The starting design is a nanobody directed at a DUF3006 family protein from Planococcaceae.

Target sequence: MRDTMTKYTIDRMEDGYYVLLDREDEEQEWLLPVTAVIGDVEEGDIVSVTVCETEENRTYELTRHEEERKAQEDYVRQLLEKLQKKNKKDV

Starting nanobody: QVQLQESGGGLVQAGESLRLSCAASGGTSGLEAMGWFRQAPGKEREFVASIRLSDGRRYAMDFVKGRFTISRDNSKNTLYLQMNSLKPEDTAVYYCAASLSSSGYNLEGGYDYWGQGTQVTVSS

The predicted pose of the binder on its target:
């Protein structure tokens, strides 16, 4: 059993692909064809990917990790609040 | 005027490795991206992986994760595709492509120059 499932951030959708940022390799982006994706996902979602192959098709089941997404959103919000406090002192 | 020449294809058994090379020559200083596509018999050509030349950012289809690695040798204008754990479904003609633009890096239409292709055949 893997003790850590690889996770990705859905960075954008372009040219018929979801572009996933690899959280373990900072210079690597992974592309999944939108037409082959199963799951309701949006930009900003943190997901794990299950590959399903048949003789004729390859599909990707994306599982959202909402707790990690919310934690990321909270972290970003806290950083922005810190920056706003610094800018307020520069008035 | 950019010319691309692939090499390293061949016949291998499932589970073996191959390393594809693509030598670029001519007016290569204007290139912004290089990549690999493949075409299996009876199928449309599909994107495999590419690299943005300005900063080395890599793009790849998720189905090759852990098996294929794109890289390049800056001093020789050579693009590589290291292919490990090959499967029969990887059997295809592999094409090197290069672009004067970094947009459209995963699309055939985003590439300006193409090699003639090298055959990779993986037997079970």
């Amino acid at each position: 059993m893997r003790d850590t499932m690889t996770k990705y951030t859905i960075d954008r959708m372009e040219d018929g692909y979801y572009v996933l940022l690899d959280r373990e390799d900072e210079e690597q982006e992974w592309l999944l064809p939108v037409t082959a994706v199963i799951g309701d996902v949006e930009e900003g979602d943190i997901v794990s990917v299950t590959v399903c192959e048949t003789e004729e098709n390859r599909t990707y089941e994306l599982t959202r990790h909402e707790e990690e997404r919310k934690a990321q959103e909270d972290y970003v919000r806290q950083l922005l609040e810190k920056l706003q406090k610094k800018n307020k002192k520069d008035v | 005027q950019v010319q691309l020449q692939e090499s390293g294809g061949g016949l291998v058994q499932a589970g073996e490795s191959l390393r594809l090379s693509c030598a670029a020559s001519g007016g290569t200083s204007g290139l912004e991206a290089m990549g690999w596509f493949r075409q299996a018999p009876g199928k449309e050509r599909e994107f495999v992986a590419s690299i943005r030349l300005s900063d080395g950012r890599r793009y790849a289809m998720d189905f090759v994760k852990g098996r294929f690695t794109i890289s390049r040798d800056n001093s020789k204008n050579t693009l590589y595709l290291q292919m490990n754990s090959l499967k029969p479904e990887d059997t295809a003609v592999y094409y090197c492509a290069a672009s004067l633009s970094s947009s459209g890096y995963n699309l055939e239409g985003g590439y300006d120059y193409w090699g003639q292709g090298t055959q990779v055949t993986v037997s079970s």

All structures and binding outcomes described here are predicted, and none has been measured. Residues are numbered sequentially along each chain, without an antibody numbering scheme.

The nanobody lies along a target strand, with binder R58, A60 and D62 pairing backbone to backbone with target E27, E29 and L31. In CDR2, R57 and R58 form salt bridges with target E29 and D25, respectively. Framework residues F47, M61 and K65 cover a patch that includes target Y17, W30 and L31, while CDR3 reaches target R12, E14 and D15. Each variant is compared with the working design, the best one up to that point.

## R57G and G104L

Binder R57 rests against target E29 in a salt bridge, while G104, in CDR3, has no lasting contact. When it comes to R57G with G104L, predicted binding gets worse. The variant has no reliable placement on the target. Loss of the salt bridge is a plausible cause, though the leucine may also contribute.

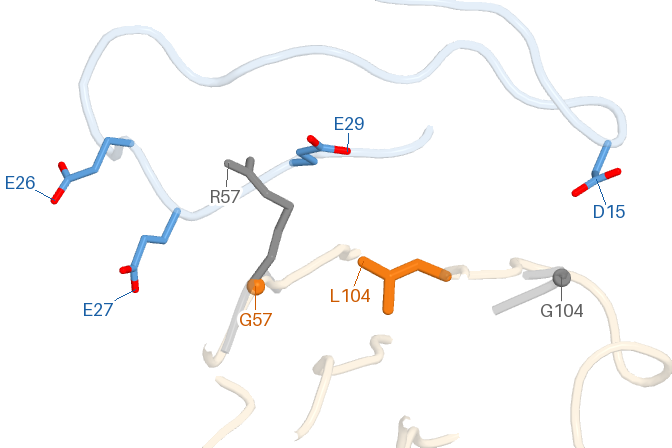
R57G and G104L overlaid on the earlier pose, with old side chains gray, new ones orange, and target D15, E26, E27 and E29 blue. The close-ups each come from a single predicted structure, whose polar contacts are dashed; the text goes by what most predictions agree on, which may be fewer bonds.

## R58T

Besides its backbone pairing, binder R58 forms a salt bridge with target D25 and leans on Q28. Predicted binding after R58T is weaker. No dependable complex emerges, possibly because a short, neutral threonine cannot complement this acidic loop.

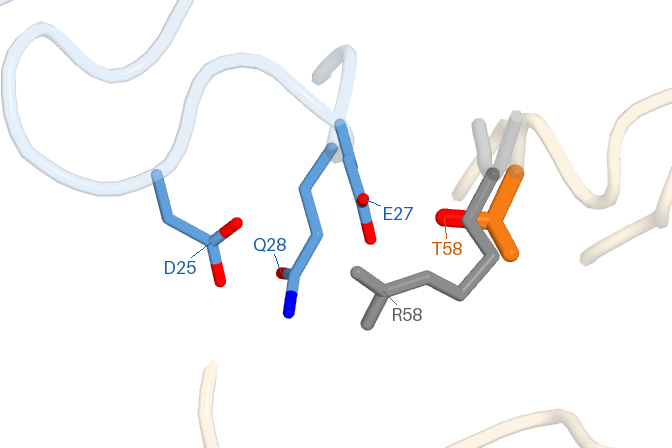
R58T beside target D25, E27 and Q28.

## A33V

Binder A33, in CDR1, makes no consistent contact with the target. The computed verdict on A33V is greatly improved binding, and the replacement enters the working design. Valine makes no consistent contact either, so the interface does not explain the gain. Its larger, branched side chain may steady the nanobody's own loops.

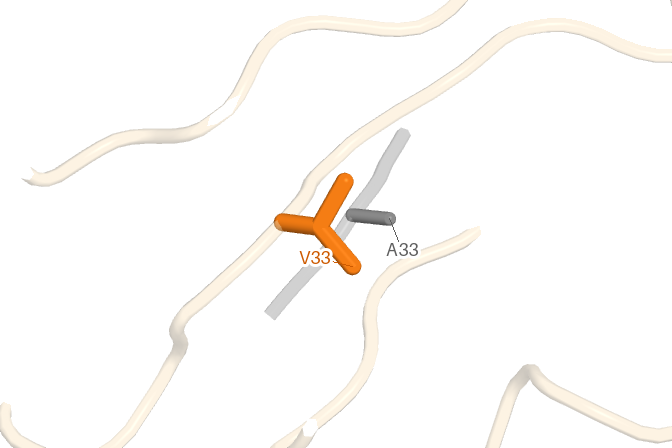
A33V, with no target residue close enough to show.

## E32Y and R57K

Binder E32, in CDR1, has no regular target partner, while R57 pairs with target E29 and hydrogen-bonds to the E26 backbone. With E32Y and R57K, modelled binding gets much worse. The nanobody's position becomes uncertain. Lysine keeps the charge but may miss arginine's hydrogen-bonding geometry, although the tyrosine could equally be responsible.

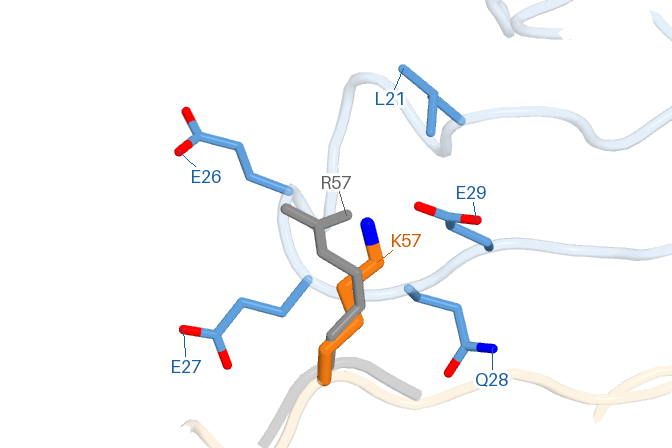
R57K overlaid on the earlier pose, near target L21, E26 and E29.

## Y105V

Binder Y105, in CDR3, hydrogen-bonds to target R12 and E14 and lies against E14 and L31. Binding after Y105V is predicted to be far weaker. No well-defined arrangement remains, probably because valine lacks both the ring's reach and a polar group suited to this charged surface.

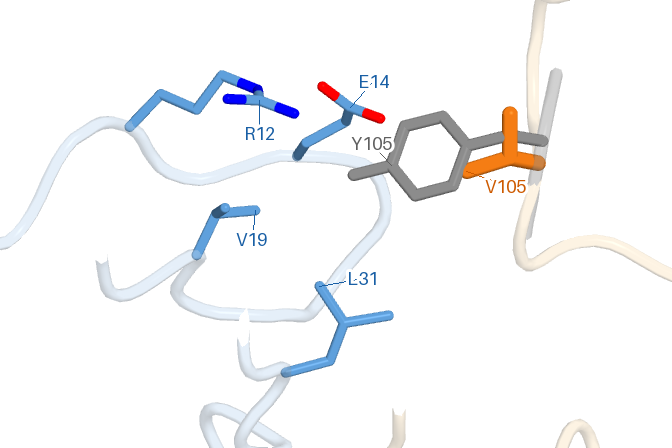
Y105V near target R12, E14, V19 and L31.

## Y105R

This variant replaces the same tyrosine, with its hydrogen bonds to target R12 and E14, by arginine. The predicted verdict on Y105R is reduced binding. The arginine gains a salt bridge with target E29 but sits close to target R12, and repulsion between the positive charges may outweigh that gain.

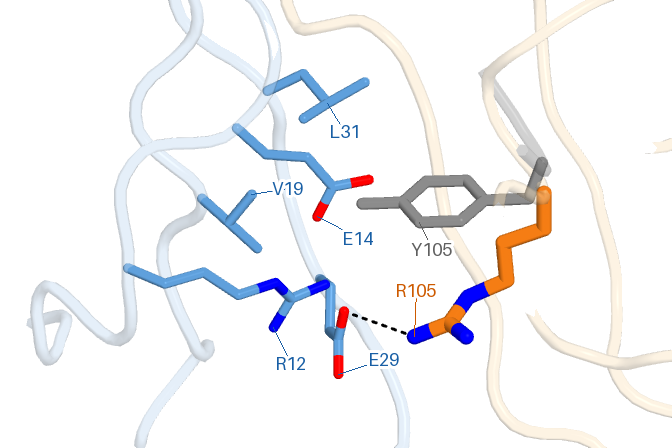
Y105R among target R12, E14, E29 and L31.

## R58H and Y59R

Binder R58 engages target D25 and Q28, and its CDR2 neighbor Y59 rests on target E29. When it comes to R58H with Y59R, computed binding gets far worse. The variant finds no convincing position. Histidine is mostly uncharged, and an arginine at 59 could be repelled by target R12, but these effects cannot be separated.

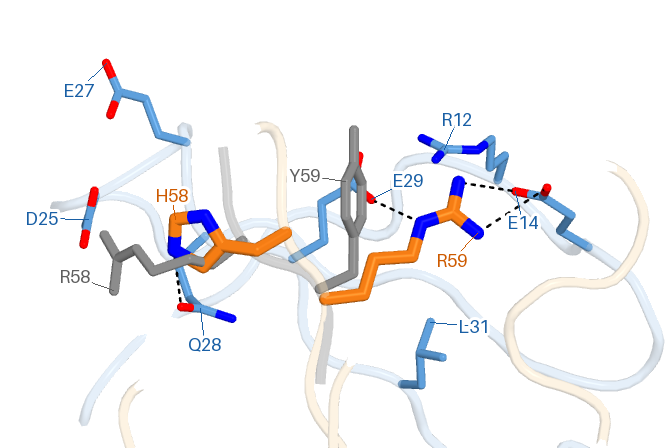
R58H and Y59R with target R12, D25, E27, Q28 and E29.

## S29F and G30S

Neither S29 nor G30, in the binder's CDR1, stays in contact with the target. Expected binding after S29F and G30S is much weaker. The complex is no longer reliably modelled, and the contacts offer no explanation. Adding bulk while removing a flexible glycine might distort the loop.

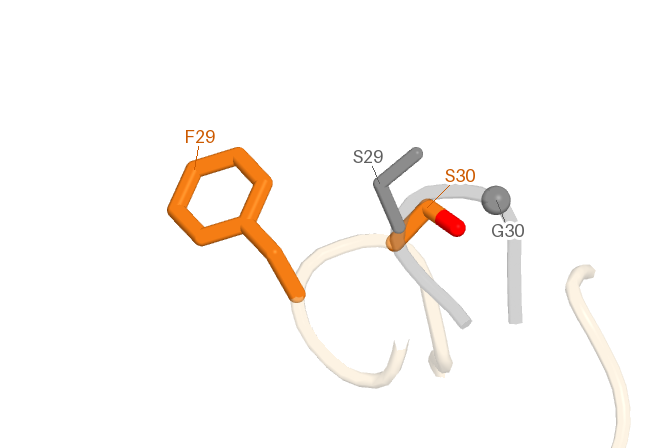
S29F and G30S, with no target residue in drawing range.

## D55Y

Binder D55, in CDR2, only grazes target E27. The modelled verdict on D55Y is sharply reduced binding. No trustworthy placement results, which so faint a contact hardly explains. The aspartate may support the CDR2 turn, or tyrosine may be too large there.

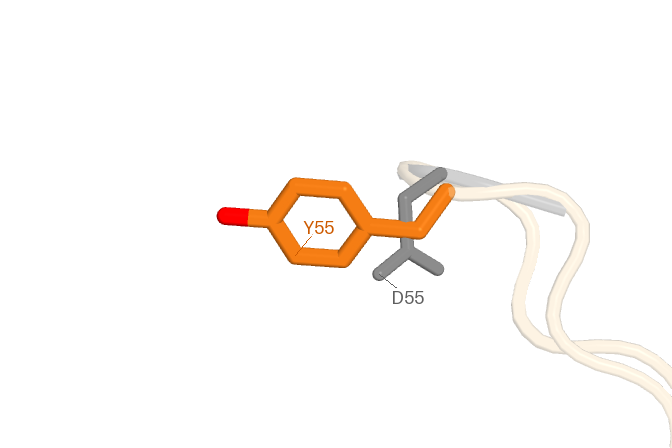
D55Y overlaid on the earlier pose, with no target residue near enough to draw.

## Y59T and N106A

Binder Y59 lies against target E29, and N106, in CDR3, against target L31. With Y59T and N106A, predicted binding gets better, and both join A33V in the working design. T59 hydrogen-bonds to target E29 and touches both E29 and L31, while A106 meets target Y17. Binder Y105 loses its hydrogen bond to target E14 and its contact with L31. Threonine's hydroxyl and methyl groups appear to suit a site between a carboxylate and a leucine, although this variant cannot apportion the credit.

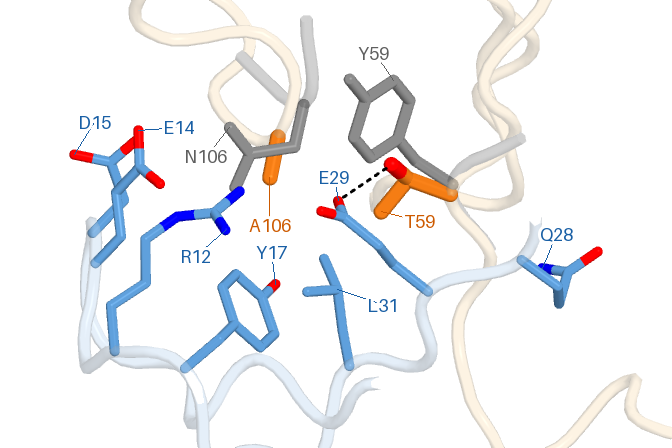
Y59T and N106A near target Y17, E29 and L31.

## R57P and T59S

Binder R57 hydrogen-bonds to the backbone of target E26 and touches E29, while T59 spans target E29 and L31. Computed binding after R57P and T59S is far weaker. The nanobody has no settled position. Proline may strain the backbone next to the paired strand, and serine lacks threonine's methyl group, so either could matter.

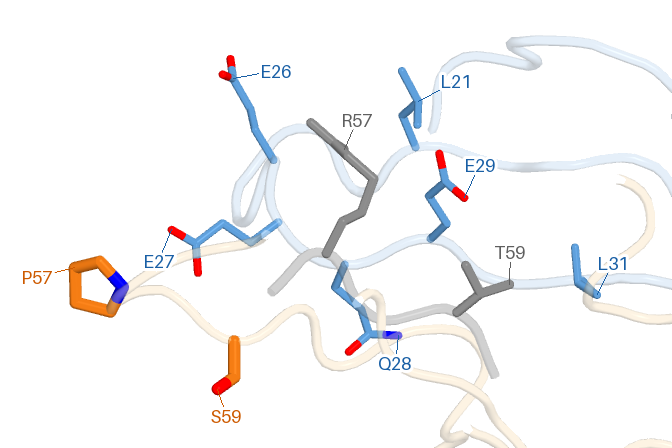
R57P and T59S overlaid on the earlier pose, beside target E26, E29 and L31.

## R57N and L107Y

Binder R57 contacts target E26 and E29, and L107, in CDR3, rests on target D15. The verdict on R57N with L107Y is reduced binding in the prediction. N57 merely brushes target E26 through E29, and Y107 scarcely reaches target D15. Looser contact at either site could account for the decline.

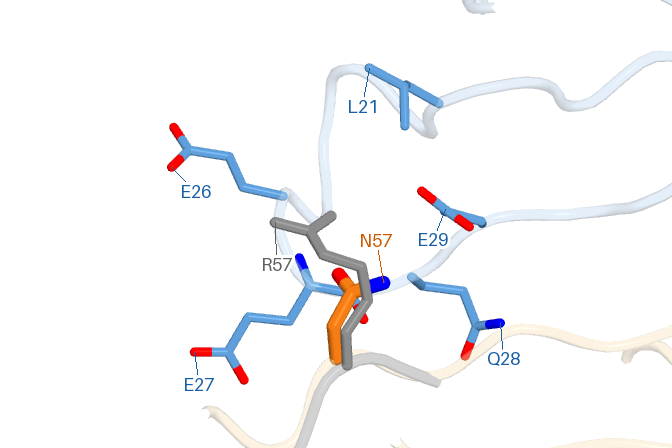
R57N facing target L21 and E26 through E29.

## Y105W

In the working design, Y105 hydrogen-bonds to target R12 and leans on E14. When it comes to Y105W, modelled binding gets worse. Tryptophan settles against target L31 instead, and binder A106 loses contact with target Y17. The larger ring may displace the neighboring part of CDR3.

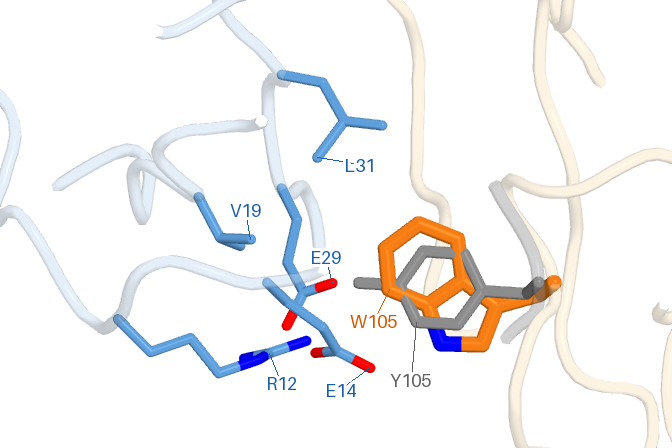
Y105W with target R12, E14, E29 and L31.

## R58K

Binder R58 now forms a salt bridge with target E27, alongside its backbone pairing with E27 and E29. Predicted binding after R58K is about the same, and the working design keeps arginine. Lysine preserves the backbone bonds without the salt bridge, suggesting that a long, positive side chain near the acidic loop matters more than one particular ion pair.

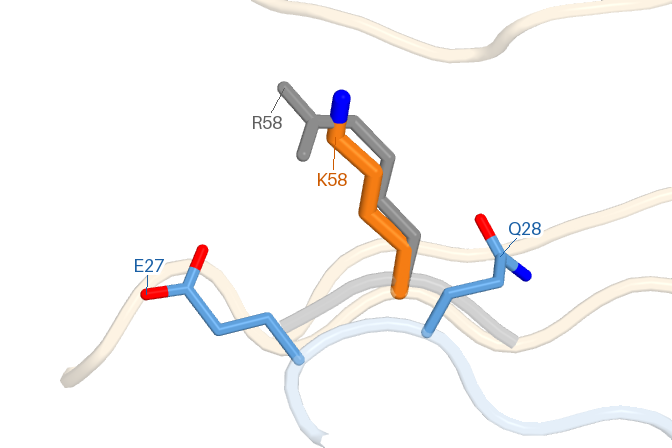
R58K beside target E27 and Q28.

## R58K and T59Y

Binder R58 pairs with target E27, while T59 hydrogen-bonds to target E29 and touches L31. The computed verdict on R58K with T59Y is reduced binding. K58 keeps the strand pairing and adds a backbone hydrogen bond to target Q28, but Y59 only rests on target E29. Binder D62 also loses its salt bridge with the target's own R58. Because R58K alone changes little, the return to tyrosine is the likelier cause.

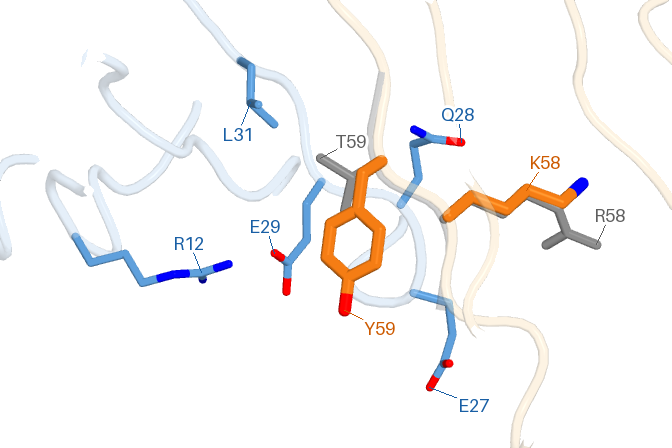
R58K and T59Y along target E27, Q28, E29 and L31.

## R58F and Y105I

The side chain of binder R58 pairs with target E27, and Y105 contacts target R12 and E14. With R58F and Y105I, expected binding gets worse. F58 retains the backbone bonds and lies against target Q28 and W30, whereas I105 finds no lasting partner. The new packing apparently cannot offset the loss of the charge, the tyrosine, or both.

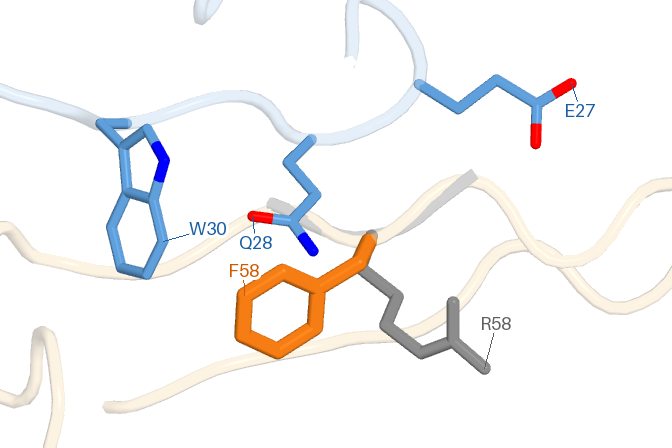
R58F near target E27, Q28 and W30.

## T59Y and Y105W

Binder T59 and Y105 hydrogen-bond to target E29 and R12, respectively. Modelled binding after T59Y and Y105W is much weaker. No credible docking arrangement remains. Each replacement appears in an earlier unfavorable variant, and together the larger side chains may crowd the surface around target E29 and L31.

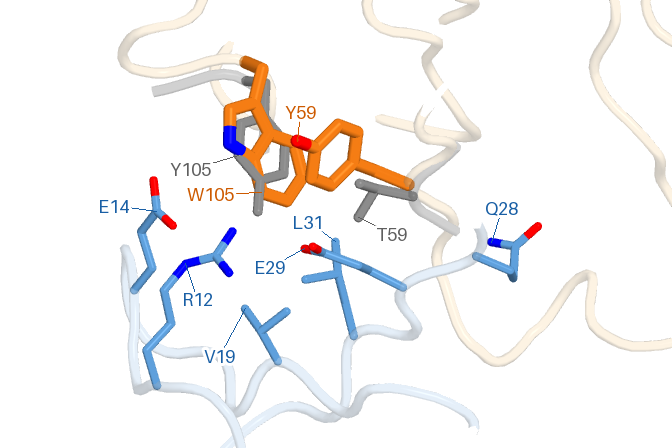
T59Y and Y105W with target R12, E14, E29 and L31.

## Y105H

Histidine here replaces binder Y105, which bonds to target R12 and rests on E14. The predicted verdict on Y105H is essentially unchanged binding, so tyrosine stays. H105 holds no persistent contact, while binder R58 gains packing against target E27. A modest, polar aromatic ring may therefore matter more here than any specific hydrogen bond.

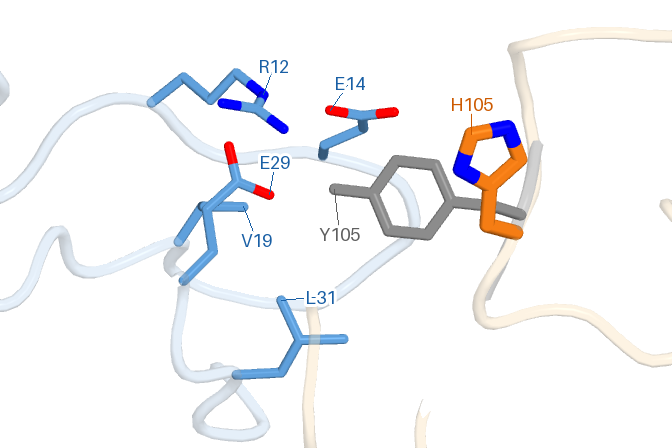
Y105H near target R12, E14, E29 and L31.

## G104H

Binder G104 makes only glancing contact with target D15. When it comes to G104H, predicted binding gets better, and the replacement is kept. Histidine lies against target D15 and hydrogen-bonds to it, and binder Y105 gains a hydrogen bond to target E29. The likely benefit is a donor that reaches a carboxylate where glycine offers no side chain.

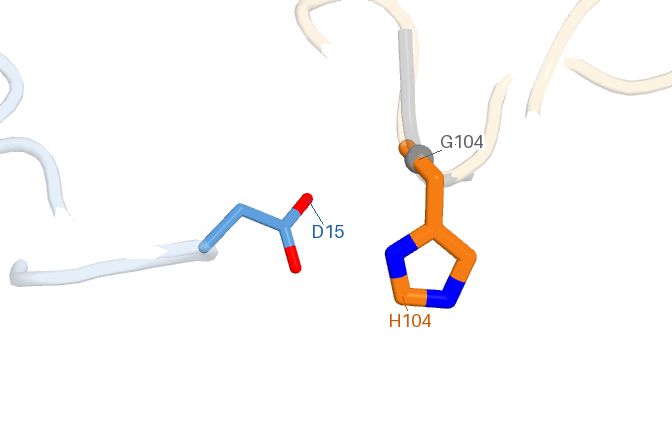
G104H beside target D15.

## The resulting design

The best design overall carries A33V, Y59T, G104H and N106A. Its interface is modelled with confidence, and its predicted binding is far better than that of the starting nanobody.

Final sequence: QVQLQESGGGLVQAGESLRLSCAASGGTSGLEVMGWFRQAPGKEREFVASIRLSDGRRTAMDFVKGRFTISRDNSKNTLYLQMNSLKPEDTAVYYCAASLSSSHYALEGGYDYWGQGTQVTVSS

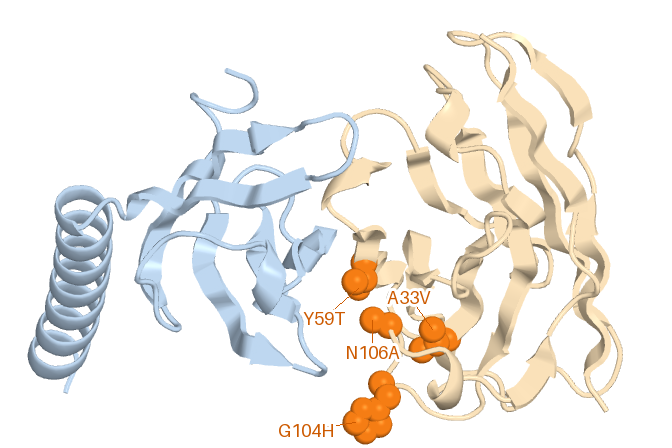
The whole final complex, with the target pale blue, the binder pale orange and side chains that differ from the start as orange spheres.

## What the target favors

The predictions favor a binder whose residues 58, 60 and 62 pair with the backbone of target E27, E29 and L31. Framework F47, A60, M61 and K65 cover the patch around target W30 and L31, though these positions remain untested. Near the target's acidic stretch, the preferred binder residues are arginine at 57, arginine or lysine at 58, and threonine at 59. The evidence for 57 comes only from paired replacements.

In CDR3, the predictions favor histidine at 104 to engage target D15 and tyrosine or histidine at 105. Alanine at 106 and leucine at 107 supply packing, although neither is tested alone. Valine at binder position 33 is strongly favored despite lacking a steady target contact.

The predictions argue against a short, neutral side chain at binder position 58, a bulky one at 59, and branched aliphatic, oversized or positively charged ones at 105. They also disfavor D55Y and the S29F and G30S pair, so a position with little target contact is not necessarily free to vary.